# Shaping a minibinder against uracil-DNA glycosylase

The target is uracil-DNA glycosylase from Psychrobacter, a repair enzyme that removes uracil from DNA. The site is a largely helical surface with a hydrophobic centre and a charged rim.

Target sequence: MSIPKFLEMMQKYSADNVFNPYQDVCNHYDNINSPKYRLKVLKDMLQAAEKKGVDTIWLGRDLGHKGGRRTGLAFTDDLNVNNHLKRWSILDNPFSNIENPIKEQTATVIWSKLQDIQENIFLWNIFPFHPYIENQHLTNRCHNRVENLVGKNILLELIGILKPRKILAIGNDAYNSVEQLDLNMELKKARHPSYGGKKDFLKAIYNEYGI

Starting minibinder, 67 residues: DIIDKIEKLIKKKKFENSEEFLLFVFPLLQYIGRNGKLSDDELDKLFKFFYKIAKKIRKKEDEEEDE

Computed backbone of the complex, before any changes:
């Protein structure tokens, strides 16, 4: 799939109790242009990654309401958008004037190490949207079976675009989902840093990257 | 059964690219999930079918780009 067609697919996805950051406007935090800005950042990220090459995809479960729902970037909160853009030599940040940034604990732990890693690492999720509890738009739920199948199809197209050398699955849900695809590529697992997993995550990063 | 009907519908329709295919099948998956008509095993069978079709379309796209 070409990058323009991939972006169109990402923008057009809609489902019950799913916030699509590339289509939807959050009544609490967004303006009318926010989906356009998130889509532009994703476009610039995909183009840079395709050009530079991808050593590893770091793969999570789904977007969180304090992070990727807001930024459109996996494992990335308001505090780390600039760090993420700089890793890919992207100069244009449409979110440059965020006055009251929201911190996400998972993103904080991820970026505590990622900022010092030199390899070309692309961040993604199995389900690249924000699943929320019905009528509770600022909550996180685990994506369901159907959403998992949608996300797996999207991931296969992303792999076809980026052609990564390996995948680091962050958490059991991400690992099991990728394992089911039976990909002919290296697959590693790290414990998710949430819910007491921080030490095990950092140990896995030390073992993989020496830091 | 409903899997056979879906497979026949997909085989009858021509898709120019993998985007067109996935935008067609994602609403079908959502409808099926909402109505609870398929077991986990049946959903896995349907996923494997969609994966095979998407891969075949993507392979054809790659061959056309190389030419």
């Amino acid at each position: 799939m070409s990058i323009p067609k991939f972006l169109e697919m990402m923008q057009k996805y809609s489902a019950d109790n799913v916030f699509n950051p590339y289509q939807d406007v959050c009544n609490h935090y967004d303006n009318i242009n926010s989906p356009k800005y998130r889509l532009k950042v994703l476009k610039d990220m995909l183009q840079a990654a395709e050009k530079k090459g991808v050593d590893t995809i770091w793969l999570g479960r789904d977007l969180g309401h304090k992070g990727g729902r807001r930024t459109g970037l996996a494992f990335t909160d308001d505090l780390n958008v600039n760090n993420h853009l700089k890793r890919w030599s992207i100069l244009d940040n449409p979110f440059s004037n965020i006055e009251n940034p929201i911190k996400e604990q998972t993103a904080t732990v991820i970026w505590s190490k990622l900022q010092d890693i030199q390899e070309n690492i692309f961040l993604w999720n199995i389900f690249p949207f924000h699943p929320y509890i019905e009528n509770q738009h600022l909550t996180n739920r685990c994506h369901n079976r159907v959403e998992n199948l949608v996300g797996k199809n999207i991931l296969l197209e992303l792999i076809g675009i980026l052609k990564p050398r390996k995948i680091l699955a962050i958490g059991n849900d991400a690992y099991n989902s990728v394992e089911q695809l039976d990909l002919n590529m290296e697959l590693k697992k790290a414990r998710h840093p949430s819910y007491g997993g921080k030490k095990d995550f950092l140990k896995a990063i030390y073992n993989e990257y020496g830091i | 059964d409903i899997i056979d009907k879906i497979e026949k519908l997909i085989k009858k329709k021509k898709f120019e690219n993998s985007e067109e295919f996935l935008l067609f099948v994602f609403p079908l998956l959502q409808y099926i999930g909402r109505n609870g008509k398929l077991s986990d095993d049946e959903l896995d069978k349907l996923f494997k079918f969609f994966y095979k079709i998407a891969k075949k379309i993507r392979k054809k796209e790659d061959e056309e780009e190389d030419e």

All structures and binding effects here are computed predictions, untested by any assay. Each candidate mutates the current lead, the best binder so far, which is initially the starting design.

## Gly33Leu and Asp44Glu

Problem: Binder Gly33, in helix 2, grazes target Val146, while Asp44, in helix 3, forms a salt bridge with target Arg145. What happens when both grow?

Solution: Predicted binding is greatly reduced, and no reliable pose emerges. Leucine may lack room, or glutamate may misplace the charge.

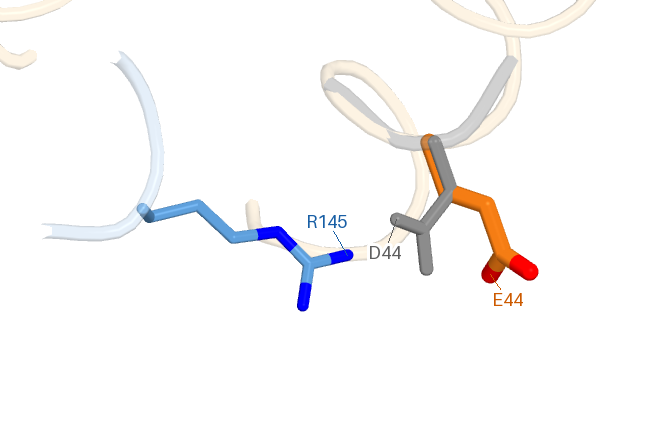
Asp44Glu laid onto the lead's pose, with the old side chain gray, the new one orange and target Arg145 blue. The close-ups each come from a single predicted structure, whose polar contacts are dashed; the discussion ignores those that don't recur across predictions.

## Asn17Asp and Leu43Glu

Problem: Binder loop residue Asn17 rests against target Lys5, and Leu43, in helix 3, brushes target Arg145 and Leu149. What do two acids do here?

Solution: The pair is predicted to be neutral and is not kept. Asp17 forms a salt bridge with target Lys5, and Glu43 with target Arg145. These pairings may only repay the cost of shedding water.

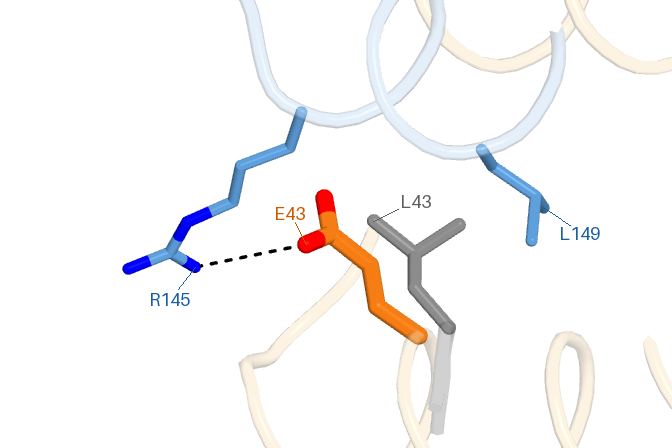
Leu43Glu beside target Arg145 and Leu149.

## Ser18Glu and Phe26Met

Problem: In binder helix 2, Ser18 hydrogen-bonds to target Glu157, and Phe26 nestles among target Met9, Tyr13, Val150, Asn153 and Ile154. How do glutamate and methionine fare?

Solution: Predicted affinity is far lower, with the binder's placement uncertain. Glutamate could repel target Glu157, and methionine may fill the hydrophobic centre less well than a ring.

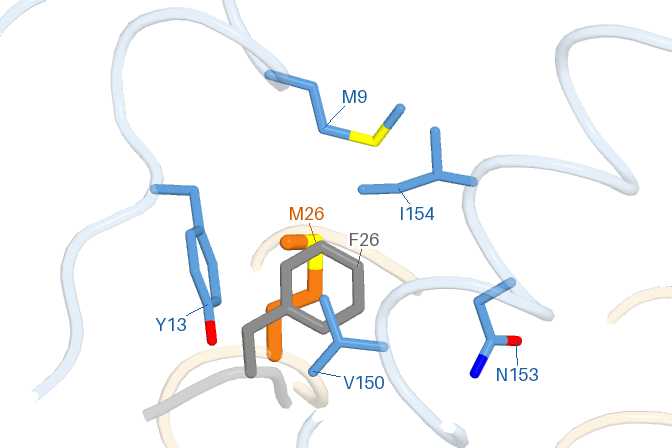
Phe26Met among target Met9, Tyr13, Val150 and Ile154.

## Leu23Glu, Tyr51Trp and Ala54Asp

Problem: Binder Leu23 contacts target Met9 and Lys12, Tyr51 covers target Leu156, and Ala54 just reaches target Glu157. What follows from two acids and a larger ring?

Solution: The combination is predicted to be strongly deleterious and yields no dependable complex. Negative charge beside target Met9 and Glu157 is a plausible cause, though tryptophan may contribute.

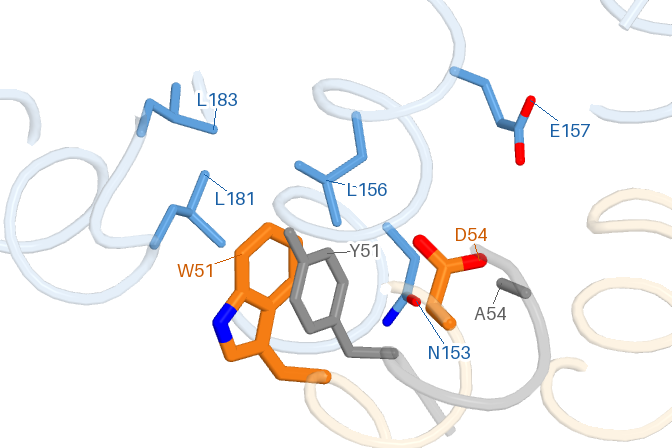
Tyr51Trp and Ala54Asp near target Leu156, Glu157 and Leu181.

## Leu22Met, Tyr51Lys and Glu64Arg

Problem: Binder Leu22 sits against target Met9, Asn153 and Glu157, Tyr51 meets target Leu156, and Glu64 has no steady partner. How does this trio compare?

Solution: Predicted binding is reduced, and the new contacts are uncertain. Lysine may cover target Leu156 poorly, but its effect is not isolated.

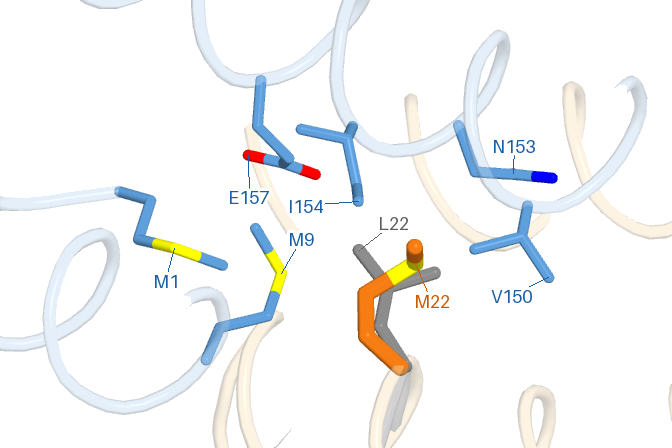
Leu22Met near target Met9, Asn153, Ile154 and Glu157.

## Ser18Tyr, Leu23Tyr and Tyr51Val

Problem: Binder Ser18 bonds to target Glu157, Leu23 touches target Met9 and Lys12, and Tyr51 lies on target Leu156. What if helix 2 gains rings while helix 3 gives one up?

Solution: Predicted affinity is much lower, without a trustworthy pose. The tyrosines may crowd the interface, while valine may fall short of target Leu156.

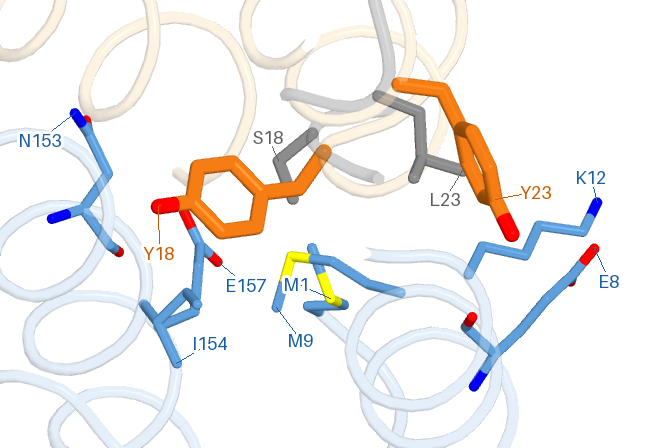
Leu23Tyr and Ser18Tyr laid onto the lead's pose, near target Met9, Lys12 and Glu157.

## Gln30Tyr, Phe47Arg and Arg58Trp

Problem: Binder Gln30 touches target Ala15, Phe47 lies against target Leu149, Lys152 and Leu181, and Arg58 pairs with target Glu157. What comes of redistributing rings and charge?

Solution: Predicted binding is sharply reduced, and the pose is unresolved. Arg47 probably suits the target's leucines and lysine badly, and Trp58 cannot form a salt bridge.

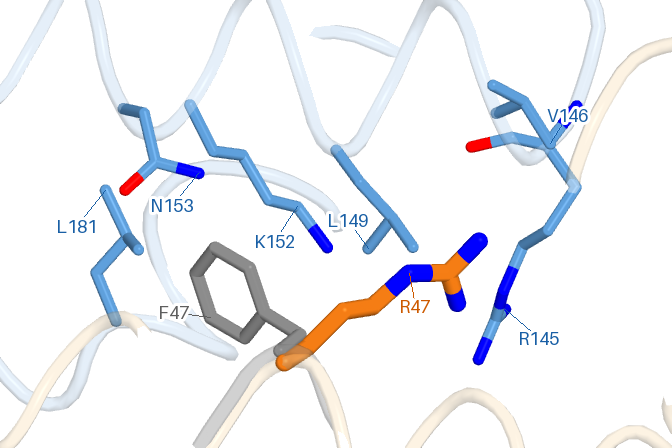
Phe47Arg laid onto the lead's pose, near target Leu149, Lys152 and Leu181.

## Leu29Glu and Arg58Asn

Problem: Binder Leu29 leans on target Leu149, and Arg58 bridges to target Glu157. What happens when one gains a charge and the other becomes uncharged?

Solution: This candidate is predicted to be highly deleterious and cannot be placed reliably. It may bury an acid against leucine while giving up a useful ion pair.

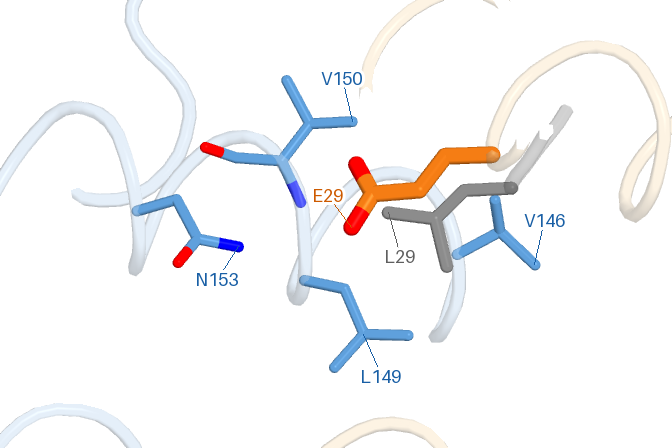
Leu29Glu near target Val146, Leu149 and Val150.

## Leu23Asp, Asp44Tyr and Phe47Met

Problem: Binder Leu23 meets target Met9 and Lys12, Asp44 pairs with target Arg145, and Phe47 contacts target Leu149, Lys152 and Leu181. Where do these mutations leave us?

Solution: Predicted affinity is far lower, with no settled arrangement. Poorer hydrophobic packing at binder positions 23 and 47 could explain it, as could the bulk of Tyr44.

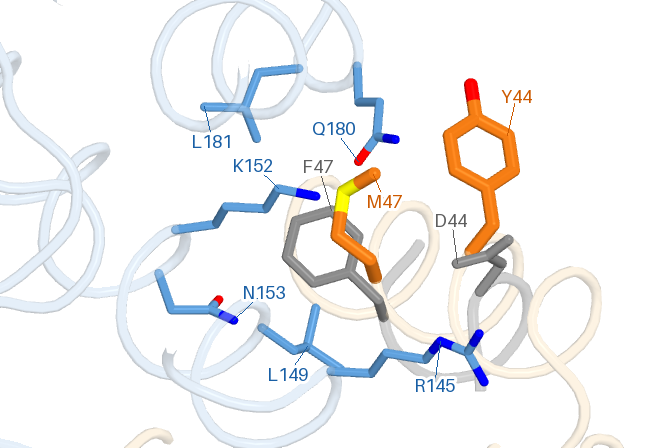
Phe47Met and Asp44Tyr near target Arg145, Leu149, Lys152 and Leu181.

## Asn17Tyr, Arg34His and Arg58His

Problem: Binder Asn17 touches target Lys5, while Arg34 and Arg58 form salt bridges with target Asp16 and Glu157, respectively. How do a tyrosine and two histidines perform?

Solution: Predicted binding is greatly reduced, and no clear pose results. Histidine, shorter than arginine and mostly uncharged, probably sustains neither bridge.

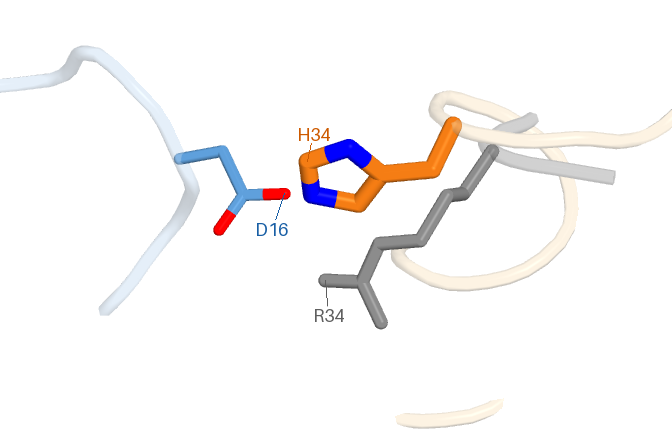
Arg34His laid onto the lead's pose, beside target Asp16.

## Ser18Tyr, Leu29Phe and Arg34His

Problem: Binder Ser18, Leu29 and Arg34 engage target Glu157, Leu149 and Asp16, respectively. What does a ring at each position do?

Solution: Together they are predicted to be strongly deleterious, leaving the contacts uncertain. Crowding and a lost salt bridge are both possible causes.

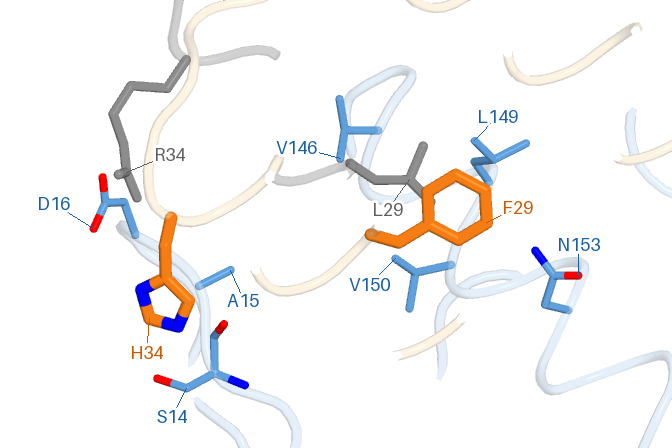
Leu29Phe and Arg34His near target Asp16, Leu149 and Val150.

## Ser18Val, Phe26Val and Arg34His

Problem: Binder Ser18 and Arg34 engage target Glu157 and Asp16, while Phe26 occupies the hydrophobic centre. What do two valines and a histidine bring?

Solution: Predicted affinity is much lower, with no credible placement. Valine likely leaves the centre underfilled and is a poor helix former, though histidine may share the blame.

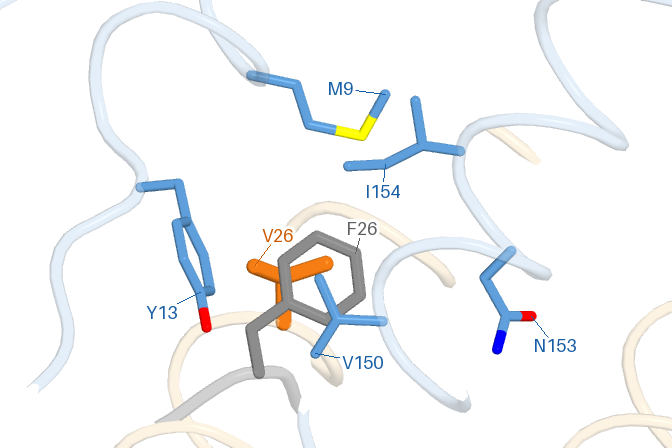
Phe26Val among target Met9, Tyr13, Val150 and Ile154.

## Phe26Arg, Asp40Glu and Phe47Gln

Problem: Binder Phe26 and Phe47 cover the patches around target Val150 and Leu149, and Asp40 skims target Arg145. What if both rings become polar side chains and the acid lengthens?

Solution: Predicted binding is severely reduced, and the complex is ill defined. Polar groups probably replace the rings poorly on these hydrophobic patches.

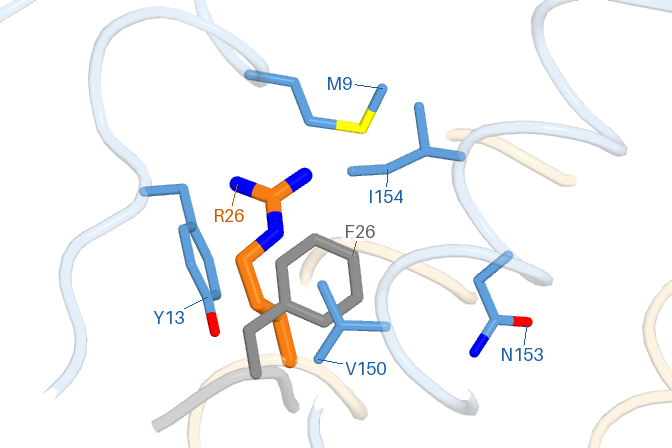
Phe26Arg among target Met9, Tyr13, Val150 and Ile154.

## Glu19Leu and Leu43Tyr

Problem: Binder Glu19, in helix 2, touches target Met1, Lys5 and the like-charged Glu8, while Leu43 lightly contacts target Arg145 and Leu149. How do leucine and tyrosine compare?

Solution: Predicted affinity is far higher, and this candidate becomes the current lead. Leu19 lies against target Lys5, Glu8 and Met9, and Tyr43 against target Arg145 and Val146. Binder Ser18 loses its hydrogen bond, and Leu23 its packing with target Met9. Relieved repulsion and added packing likely outweigh those losses, but neither mutation can be credited alone.

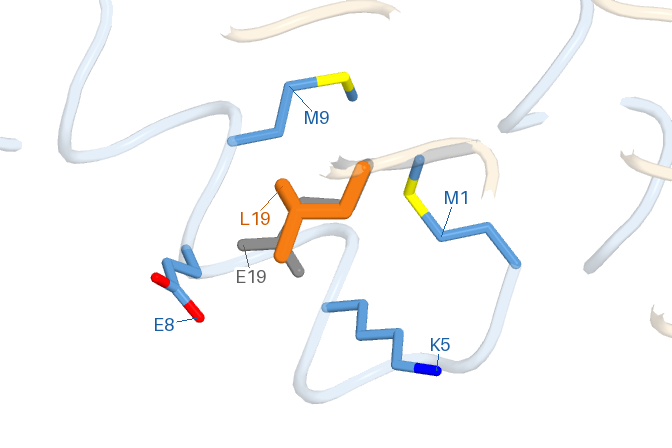
Glu19Leu near target Met1, Lys5, Glu8 and Met9.

## Asn17Asp, Leu22Met and Phe50Leu

Problem: In the current lead, Asn17 grazes target Lys5, Leu22 contacts target Met9, Asn153 and Glu157, and Phe50 brushes target Asn153. What do these mutations do together?

Solution: Predicted binding is improved, and all three are kept. Asp17 forms a salt bridge with target Lys5, Met22 meets target Met9, Asn153 and Ile154, and Leu50 still only brushes target Asn153. Binder Leu29 gains contact with target Val150, and Leu38 gains packing and a backbone hydrogen bond with target Arg145. Meanwhile, binder Asp44 loses its salt bridge, Phe26 its packing with target Asn153, and Tyr43 its packing with target Val146.

Methionine may fit the hydrophobic centre better. Yet Met22 appears earlier in a combination predicted to be deleterious, and Asp17 in a neutral one, so the accompanying mutations seem to matter.

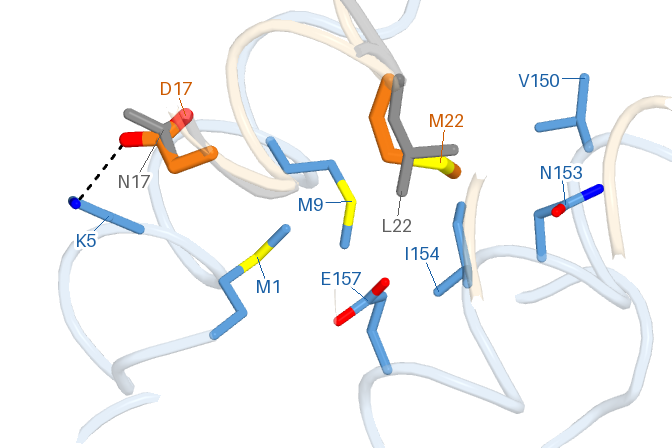
Leu22Met and Asn17Asp near target Lys5, Met9, Asn153 and Ile154.

## What this target wants

The best design carries Asn17Asp, Glu19Leu, Leu22Met, Leu43Tyr and Phe50Leu. Its interface is confidently modelled, and its predicted affinity is far higher than the starting design's.

Final sequence: DIIDKIEKLIKKKKFEDSLEFMLFVFPLLQYIGRNGKLSDDEYDKLFKFLYKIAKKIRKKEDEEEDE

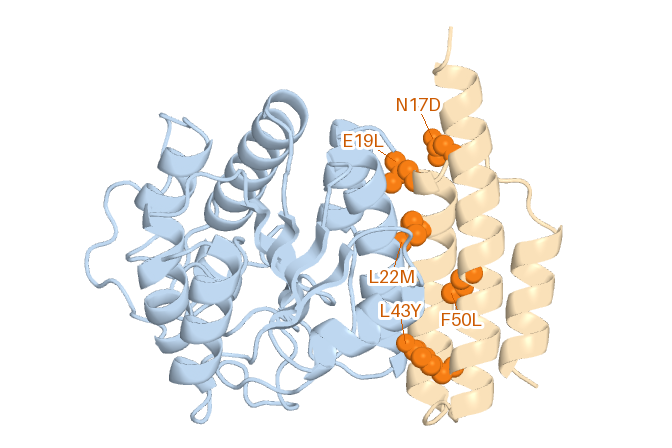
The final complex, with the target pale blue, the binder pale orange and the mutated side chains as orange spheres.

The predictions favor a hydrophobic face on binder helix 2, centred on Phe26 against target Met9, Tyr13, Val150 and Ile154. Binder Leu19, Met22, Leu23 and Leu29 extend that face. On helix 3 they favor aromatic rings: Phe47 against target Leu149, Lys152 and Leu181, and Tyr51 against target Leu156. In the final model, binder Tyr43 both packs and hydrogen-bonds, its polar partners being target Asn148, Lys152 and Gln180.

At the rim, the favored design matches charges: binder Asp17, Arg34, Asp40 and Arg58 pair with target Lys5, Asp16, Arg145 and Glu157, respectively. The binder backbone at Leu38 and Ser39 also holds target Arg145. Extra salt bridges alone, however, need not raise predicted affinity.

Because every candidate combines mutations, the warnings are inferences. The predictions favor avoiding smaller or polar replacements for binder Phe26, Phe47 and Tyr51, acids at positions 19, 23 and 29, added bulk at 18 and 33, and the loss of the arginines at 34 and 58.